User: My target is the UPF0102 protein SAMN02927930_00667 from Idiomarinaceae: MSRKTTGNAGEQAARRLLEQHGLQHVQSNYRCDLGEIDLIMRDHHHWVFVEVKSRDNEVFAHILEQITAAQCQRIRRCAQFFLMEHQLNEHTTALRFDVVTVVNSTQQAQWLQDAF

My starting binder is this nanobody: EVQLVESGGGVVQPGGSLRLSCAASGFTFGNSYDSWVRQAPGKGPEWVSSITSNSGTTYYADSVKGRFTISRDNSKNTLYLQMNSLRPEDTALYYCAREEYNDGVVRRKSSQGTLVTVSS

Predicted starting complex, target first:
Amino acid sequence: MSRKTTGNAGEQAARRLLEQHGLQHVQSNYRCDLGEIDLIMRDHHHWVFVEVKSRDNEVFAHILEQITAAQCQRIRRCAQFFLMEHQLNEHTTALRFDVVTVVNSTQQAQWLQDAF
Amino acid sequence: EVQLVESGGGVVQPGGSLRLSCAASGFTFGNSYDSWVRQAPGKGPEWVSSITSNSGTTYYADSVKGRFTISRDNSKNTLYLQMNSLRPEDTALYYCAREEYNDGVVRRKSSQGTLVTVSS
Repeated sequence: MSRKTTGNAGEQAARRLLEQHGLQHVQSNYRCDLGEIDLIMRDHHHWVFVEVKSRDNEVFAHILEQITAAQCQRIRRCAQFFLMEHQLNEHTTALRFDVVTVVNSTQQAQWLQDAF
Repeated sequence: EVQLVESGGGVVQPGGSLRLSCAASGFTFGNSYDSWVRQAPGKGPEWVSSITSNSGTTYYADSVKGRFTISRDNSKNTLYLQMNSLRPEDTALYYCAREEYNDGVVRRKSSQGTLVTVSS
């Protein structure tokens, strides 16, 4: 199975987990000049920007150790472009940045709300 | 494009009940987040209640919890707000709003509103 197919499976597992918890899917793989956001979801008042981390081993590492400060900033900047495209004001719109970690072999997912 | 038309407003005594309806017509194209919003005279809009199209998860403002019930009938593409134990402070223009999502497309629509007056 290609890396593209494995990455898509992880994103689909993350999306299913979030939908099972009542979030509604808005967009996958949003690209801007500064990077990409894996999933954009709606959770009541919040627009939720999700980073999906796929991993090959079953050894769990802390979710926050798997994302760098620079990566977080790029995601936040891309979220600003998304908001502008949809005429949403960043200062009046409730935003949340979540991480979902997926183990490729089992598709087991862990969800950290408000991770950054 | 979707259009939203509400009905069911009117004048009631305190403690009374009303049921508001918001019918959606036109094509719909994805998951939706449907809301009731009210605006009392001289005040800004106040969110009242929301429901998700997928899971049917409901949300209520603290001021209406236990008195109001939001629901939808997917076969009629209609959103409802059952309002019980009405109080004078519930007097407002009530309108419905729909936000729809289809992988990168977000559509937002609101109705014009229906007046609810609670007075003796």

How does it sit on the target?

Advisor: With each chain numbered sequentially, without an antibody scheme, binder D103 and G104 form backbone hydrogen bonds with V26 on a target strand. Binder Y101 lies against target Q24, V26, R42 and W47, while binder E99 forms a salt bridge with that arginine.

Binder N31, S32, T52 and S53 surround target Q24. Binder Y33, W47 and Y59 meet the target loop at H44, and binder V106 and R108 reach H86 on a target helix. All structures and binding effects here are computed, with no experimental confirmation.

User: What about mutating the binder from N to R at position 31 and Y to L at position 101?

Advisor: N31 touches target Q24, and Y101 hydrogen-bonds to target R42 besides packing across the strands. This design is predicted to destabilize the complex severely, with no reliable pose. Losing the broad ring may matter, but the effects cannot be separated.

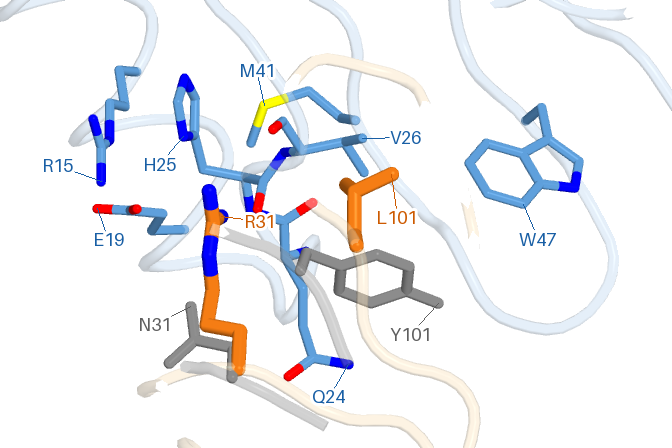
Positions 31 (N to R) and 101 (Y to L), old side chains gray and new orange, with target Q24, V26 and W47 in blue. In every panel, a dashed line is a polar contact in that particular model; only those that persist from model to model count as bonds in the text.

User: And S to G at position 32?

Advisor: S32 bonds to target Q24 through its backbone. Expected affinity is essentially unchanged, so the start remains the current lead. Glycine keeps that bond, and nearby gains and losses may cancel.

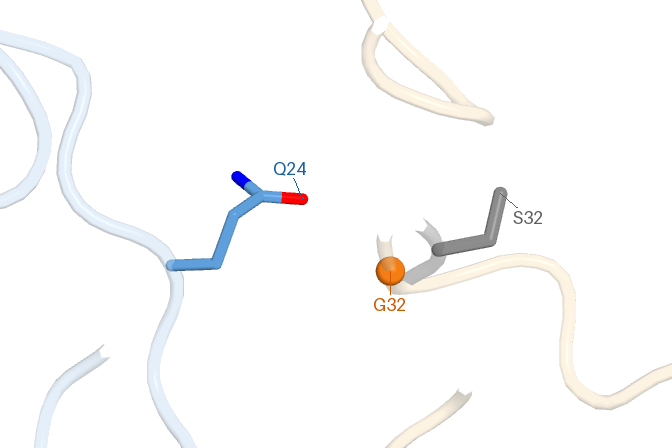
S to G at position 32, beside target Q24.

User: What does S to Q at position 53 do?

Advisor: S53 hydrogen-bonds to target Q24. The mutation is expected to reduce affinity sharply. No dependable pose emerges; glutamine may be too long to reproduce serine's bond.

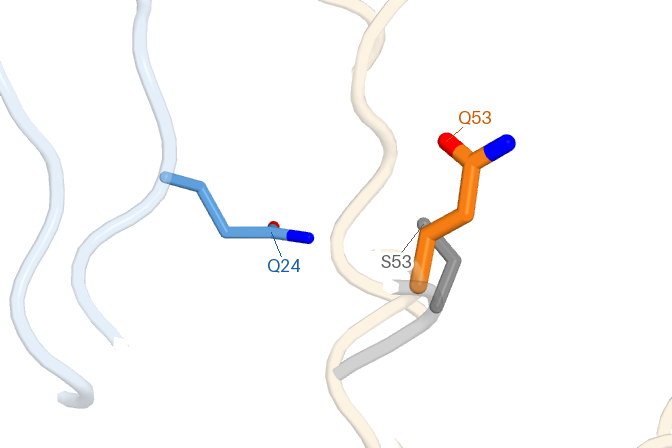
S to Q at position 53, beside target Q24.

User: How about R to Y at position 108?

Advisor: R108 bonds to the backbone of target H86. Tyrosine is predicted to destabilize the complex greatly, leaving its contacts uncertain. A flexible, positive side chain may suit this spot better.

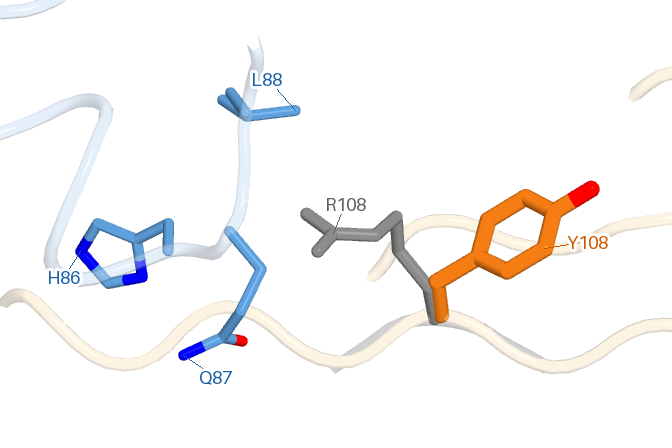
R to Y at position 108, near target H86 and L88.

User: N to H at position 54, with V to E at position 106?

Advisor: N54 grazes target Q24, and V106 rests on target H86. Together the mutations are expected to reduce affinity steeply. The pose is unresolved, though a charge near hydrophobic target V26 and W47 could be costly.

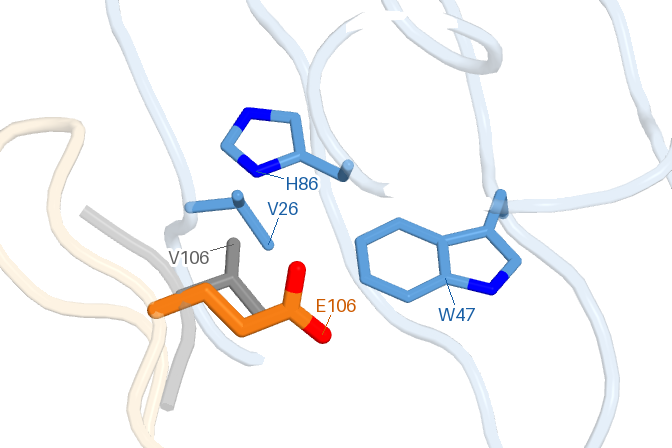
V to E at position 106, with target V26, W47 and H86.

User: What of Y to F at position 101 and R to E at position 108?

Advisor: Y101 bonds to target R42, and R108 to target H86. Strong destabilization is predicted, without a trustworthy pose. Removing the hydroxyl, reversing the charge or both could be responsible.

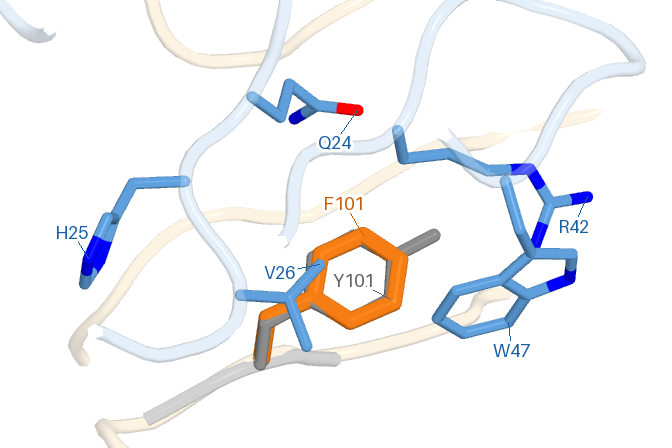
Y to F at position 101, with target V26, R42 and W47.

User: And D to W at position 103?

Advisor: D103 touches target H25 and bonds to the backbones of target V26 and S28. Expected affinity drops a long way, and the binder's placement is unclear. Tryptophan probably cannot replace a small hydrogen-bond acceptor beside the strand.

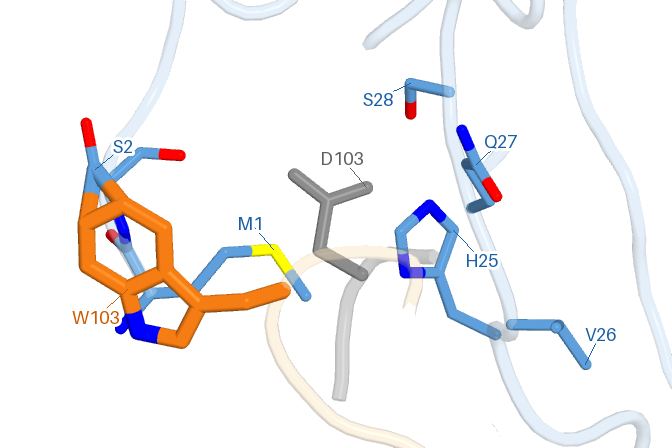
D to W at position 103, along target H25 to S28.

User: Suppose S to Q at position 53 comes with V to I at position 106?

Advisor: S53 bonds to target Q24, while V106 contacts target H86. This design is predicted to stabilize the complex and becomes the current lead. Q53 only brushes target Q24, but I106 spans target V26, W47 and H86. Since Q53 alone is unfavorable, the gain likely comes from isoleucine's extra carbon filling this hydrophobic patch.

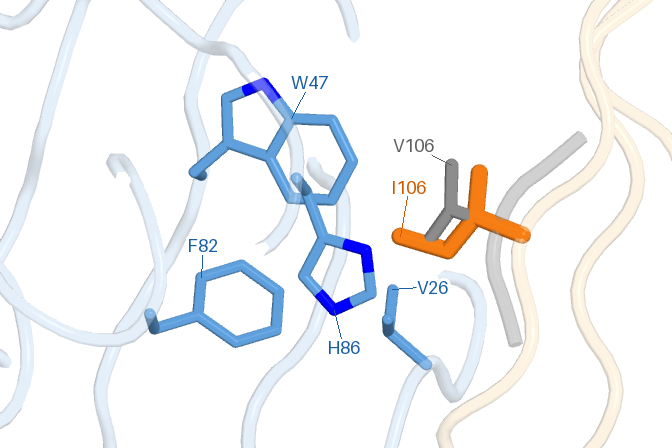
V to I at position 106, with target V26, W47, F82 and H86.

User: From there, Y to N at position 33 and N to F at position 102?

Advisor: Y33 lies against target R42 and H44, bonding to the latter; N102 skims target V26. The pair is expected to reduce affinity markedly. No pose is convincing, possibly because the ring at 33 is gone, though F102 may contribute.

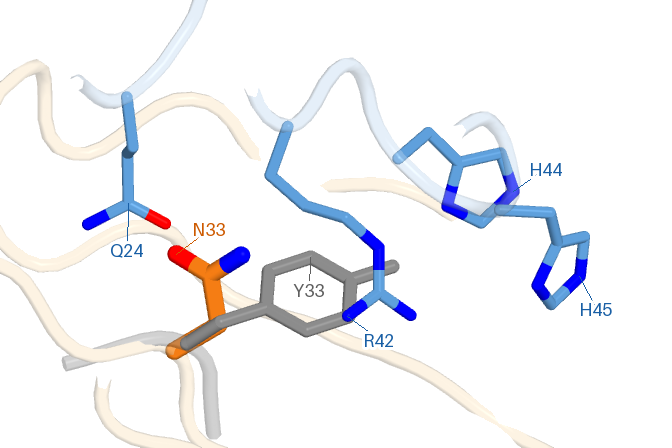
Y to N at position 33, near target R42 and H44.

User: What about Y to S at position 33 and T to Q at position 52?

Advisor: Y33 contacts target R42 and H44, and T52 leans on target Q24. The prediction is a greatly destabilized complex of uncertain geometry. Serine may leave a gap, or glutamine may crowd its neighbors.

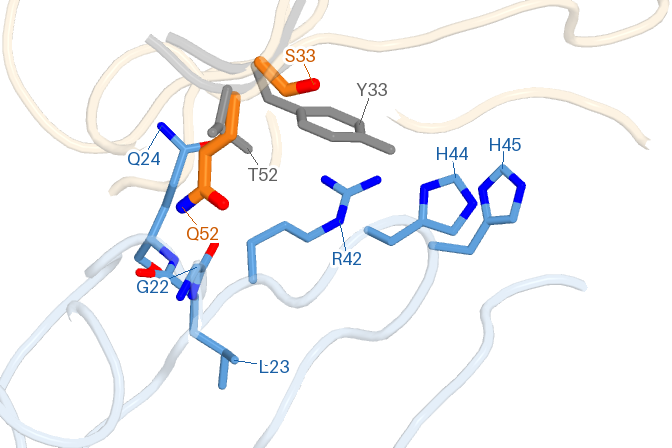
Positions 33 (Y to S) and 52 (T to Q), with target Q24, R42 and H44.

User: Y to R at position 59, plus I to L at position 106?

Advisor: Y59 rests against target H44, and I106 against target V26, W47 and H86. A large reduction in affinity is expected, with no settled pose. Either the lost ring or leucine's different branching could spoil the fit.

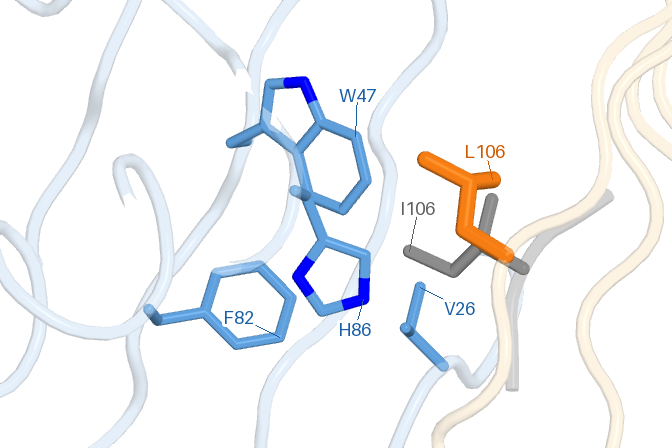
I to L at position 106, with target V26, W47 and H86.

User: And Y to M at position 59 with D to P at position 103?

Advisor: Y59 touches target H44, while D103 bonds to target V26 and S28. These mutations are predicted to destabilize the complex heavily, and new contacts cannot be assigned. Proline lacks the amide hydrogen used in strand pairing, which may matter alongside the change at 59.

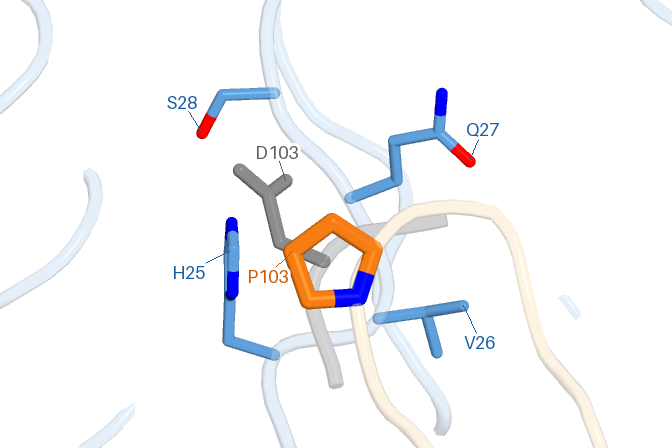
D to P at position 103, beside target V26 and S28.

User: How does R to W at position 108 fare?

Advisor: R108 still bonds to the backbone of target H86. Tryptophan is expected to reduce affinity drastically and yields no reliable pose. As with tyrosine, a neutral ring seems a poor substitute.

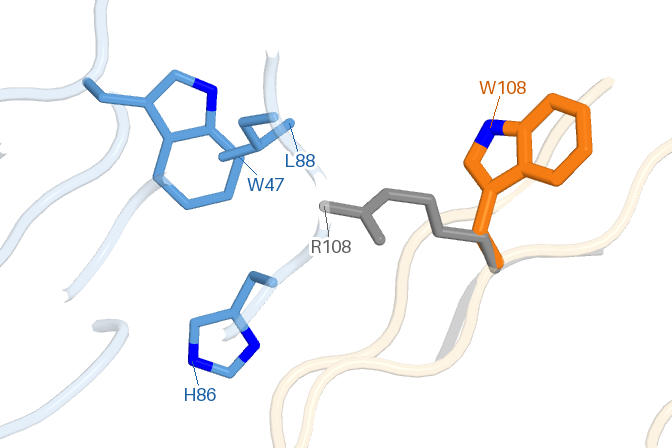
R to W at position 108, near target W47, H86 and L88.

User: Y to D at position 101, with I to V at position 106?

Advisor: Both existing residues cover target V26 and W47, and Y101 also bonds to target R42. Severe destabilization is predicted. The arrangement is uncertain, but both mutations shrink the side chains, plausibly uncovering that surface.

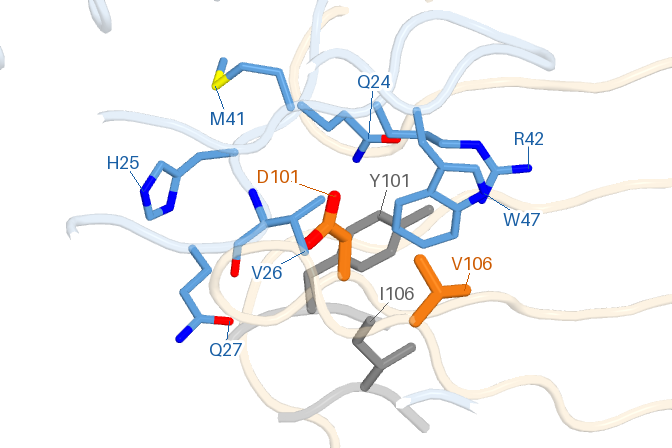
Positions 101 (Y to D) and 106 (I to V), with target V26, R42 and W47.

User: What about D to S at position 103?

Advisor: D103 bonds to the backbones of target V26 and S28. Serine is expected to reduce affinity greatly, leaving the pose undetermined. Since small and bulky replacements both suffer, the carboxylate itself probably matters.

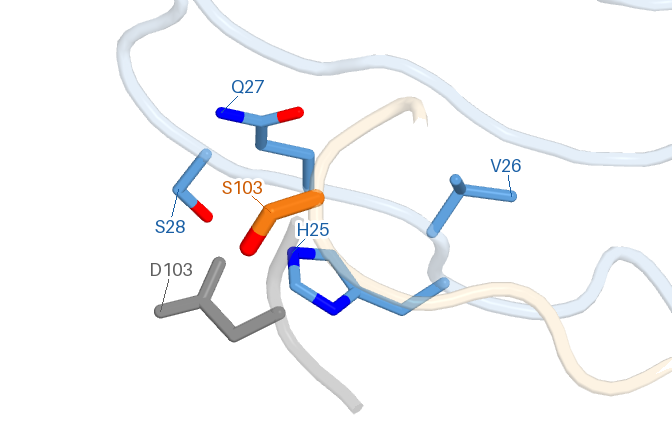
D to S at position 103, beside target V26 and S28.

User: And Y to F at position 33 with T to I at position 52?

Advisor: Y33 bonds to target H44, and T52 contacts target Q24. This design is predicted to destabilize the complex substantially, with no credible pose. Each mutation removes a hydroxyl, suggesting that polarity matters at one or both sites.

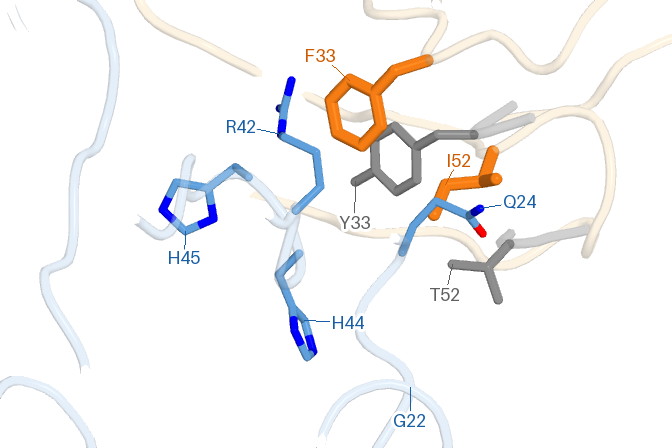
Positions 33 (Y to F) and 52 (T to I), with target Q24, R42 and H44.

User: What does S to G at position 32 do in the current lead?

Advisor: S32 makes its backbone bond to target Q24. Here glycine is expected to enhance affinity and is carried forward. The bond persists, while binder Y33 gains contact with target Q24 and trades its bond to target H44 for one to the backbone of target R42. Binder I106 also reaches target F82. Glycine may let the loop settle, a benefit seen only with Q53 and I106 present.

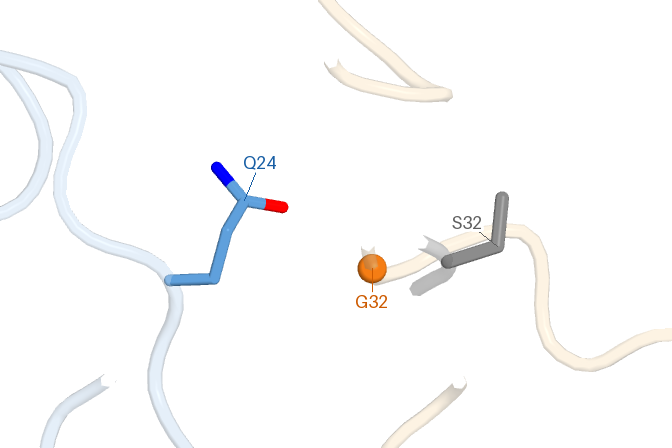
S to G at position 32, next to target Q24.

User: Y to Q at position 101, with G to N at position 104?

Advisor: Y101 spans target Q24, V26, R42 and W47, and G104 pairs with the backbone of target V26. Expected affinity falls sharply, and no clear pose remains. The missing ring or a side chain crowding the strand could explain it.

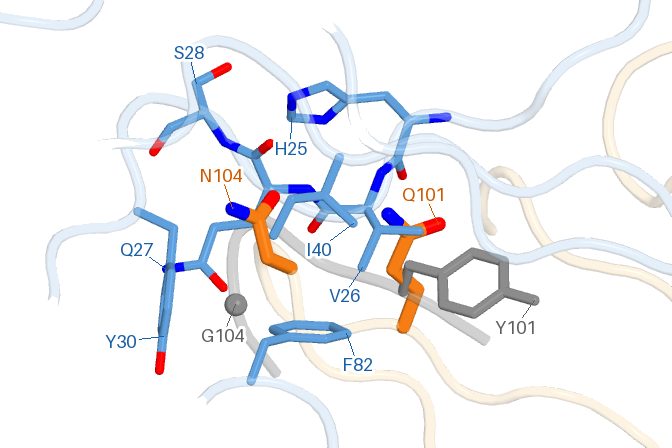
Positions 101 (Y to Q) and 104 (G to N), along target H25 to S28.

User: And T to N at position 52 with R to K at position 108?

Advisor: T52 rests on target Q24; R108 bonds to target H86 and touches target L88. The pair is predicted to stabilize the complex and joins the current lead. N52 keeps the packing and adds hydrogen bonds to target Q24 and the backbone of target G22. K108 hardly reaches the target, and some other contacts disappear, including binder I106 with target F82. The new bonds may outweigh those losses while lysine preserves the charge, but neither mutation appears alone.

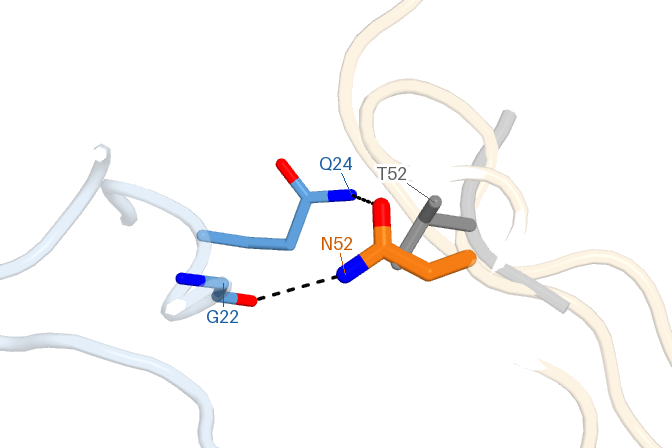
T to N at position 52, with target G22 and Q24.

User: Which design is best overall?

Advisor: It is the current lead, carrying G32, N52, Q53, I106 and K108: EVQLVESGGGVVQPGGSLRLSCAASGFTFGNGYDSWVRQAPGKGPEWVSSINQNSGTTYYADSVKGRFTISRDNSKNTLYLQMNSLRPEDTALYYCAREEYNDGVIRKKSSQGTLVTVSS

Its interface is modeled with confidence, and together its mutations are expected to enhance affinity greatly over the start.

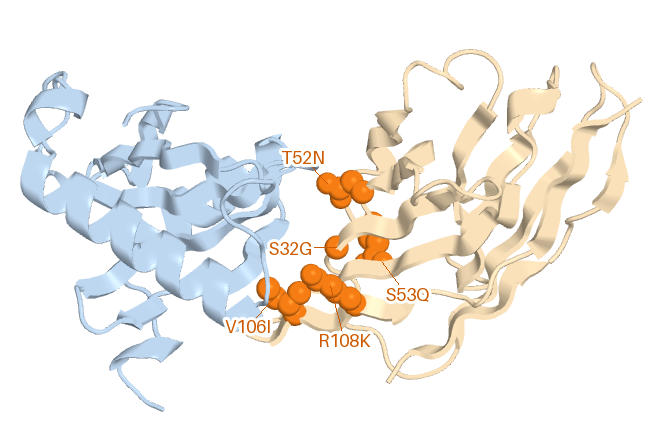
The final complex, target pale blue and binder pale orange, with mutated side chains as orange spheres.

User: What does this target want from a binder?

Advisor: The predictions favor backbone pairing with target V26 through binder D103 and G104, with aspartate also reaching target S28. Beside that, they favor hydrophobic cover over target V26 and W47 from binder Y101 and I106, while binder Y101 and E99 engage target R42.

Around target Q24, they favor glycine at binder position 32, given Q53 and I106, and compact hydrogen-bonding side chains such as binder N52 and N54. Aromatic binder Y33, W47 and Y59 hold the target's H44 loop, although binder W47 and E99 are never varied. Binder position 108 appears to prefer a flexible positive residue.

They disfavor aromatics at binder position 108, tryptophan or serine at 103, and glutamine at 53 on its own. Every design replacing binder Y33, Y59 or Y101 also has much lower predicted affinity, but each carries a second mutation, so those warnings are less certain.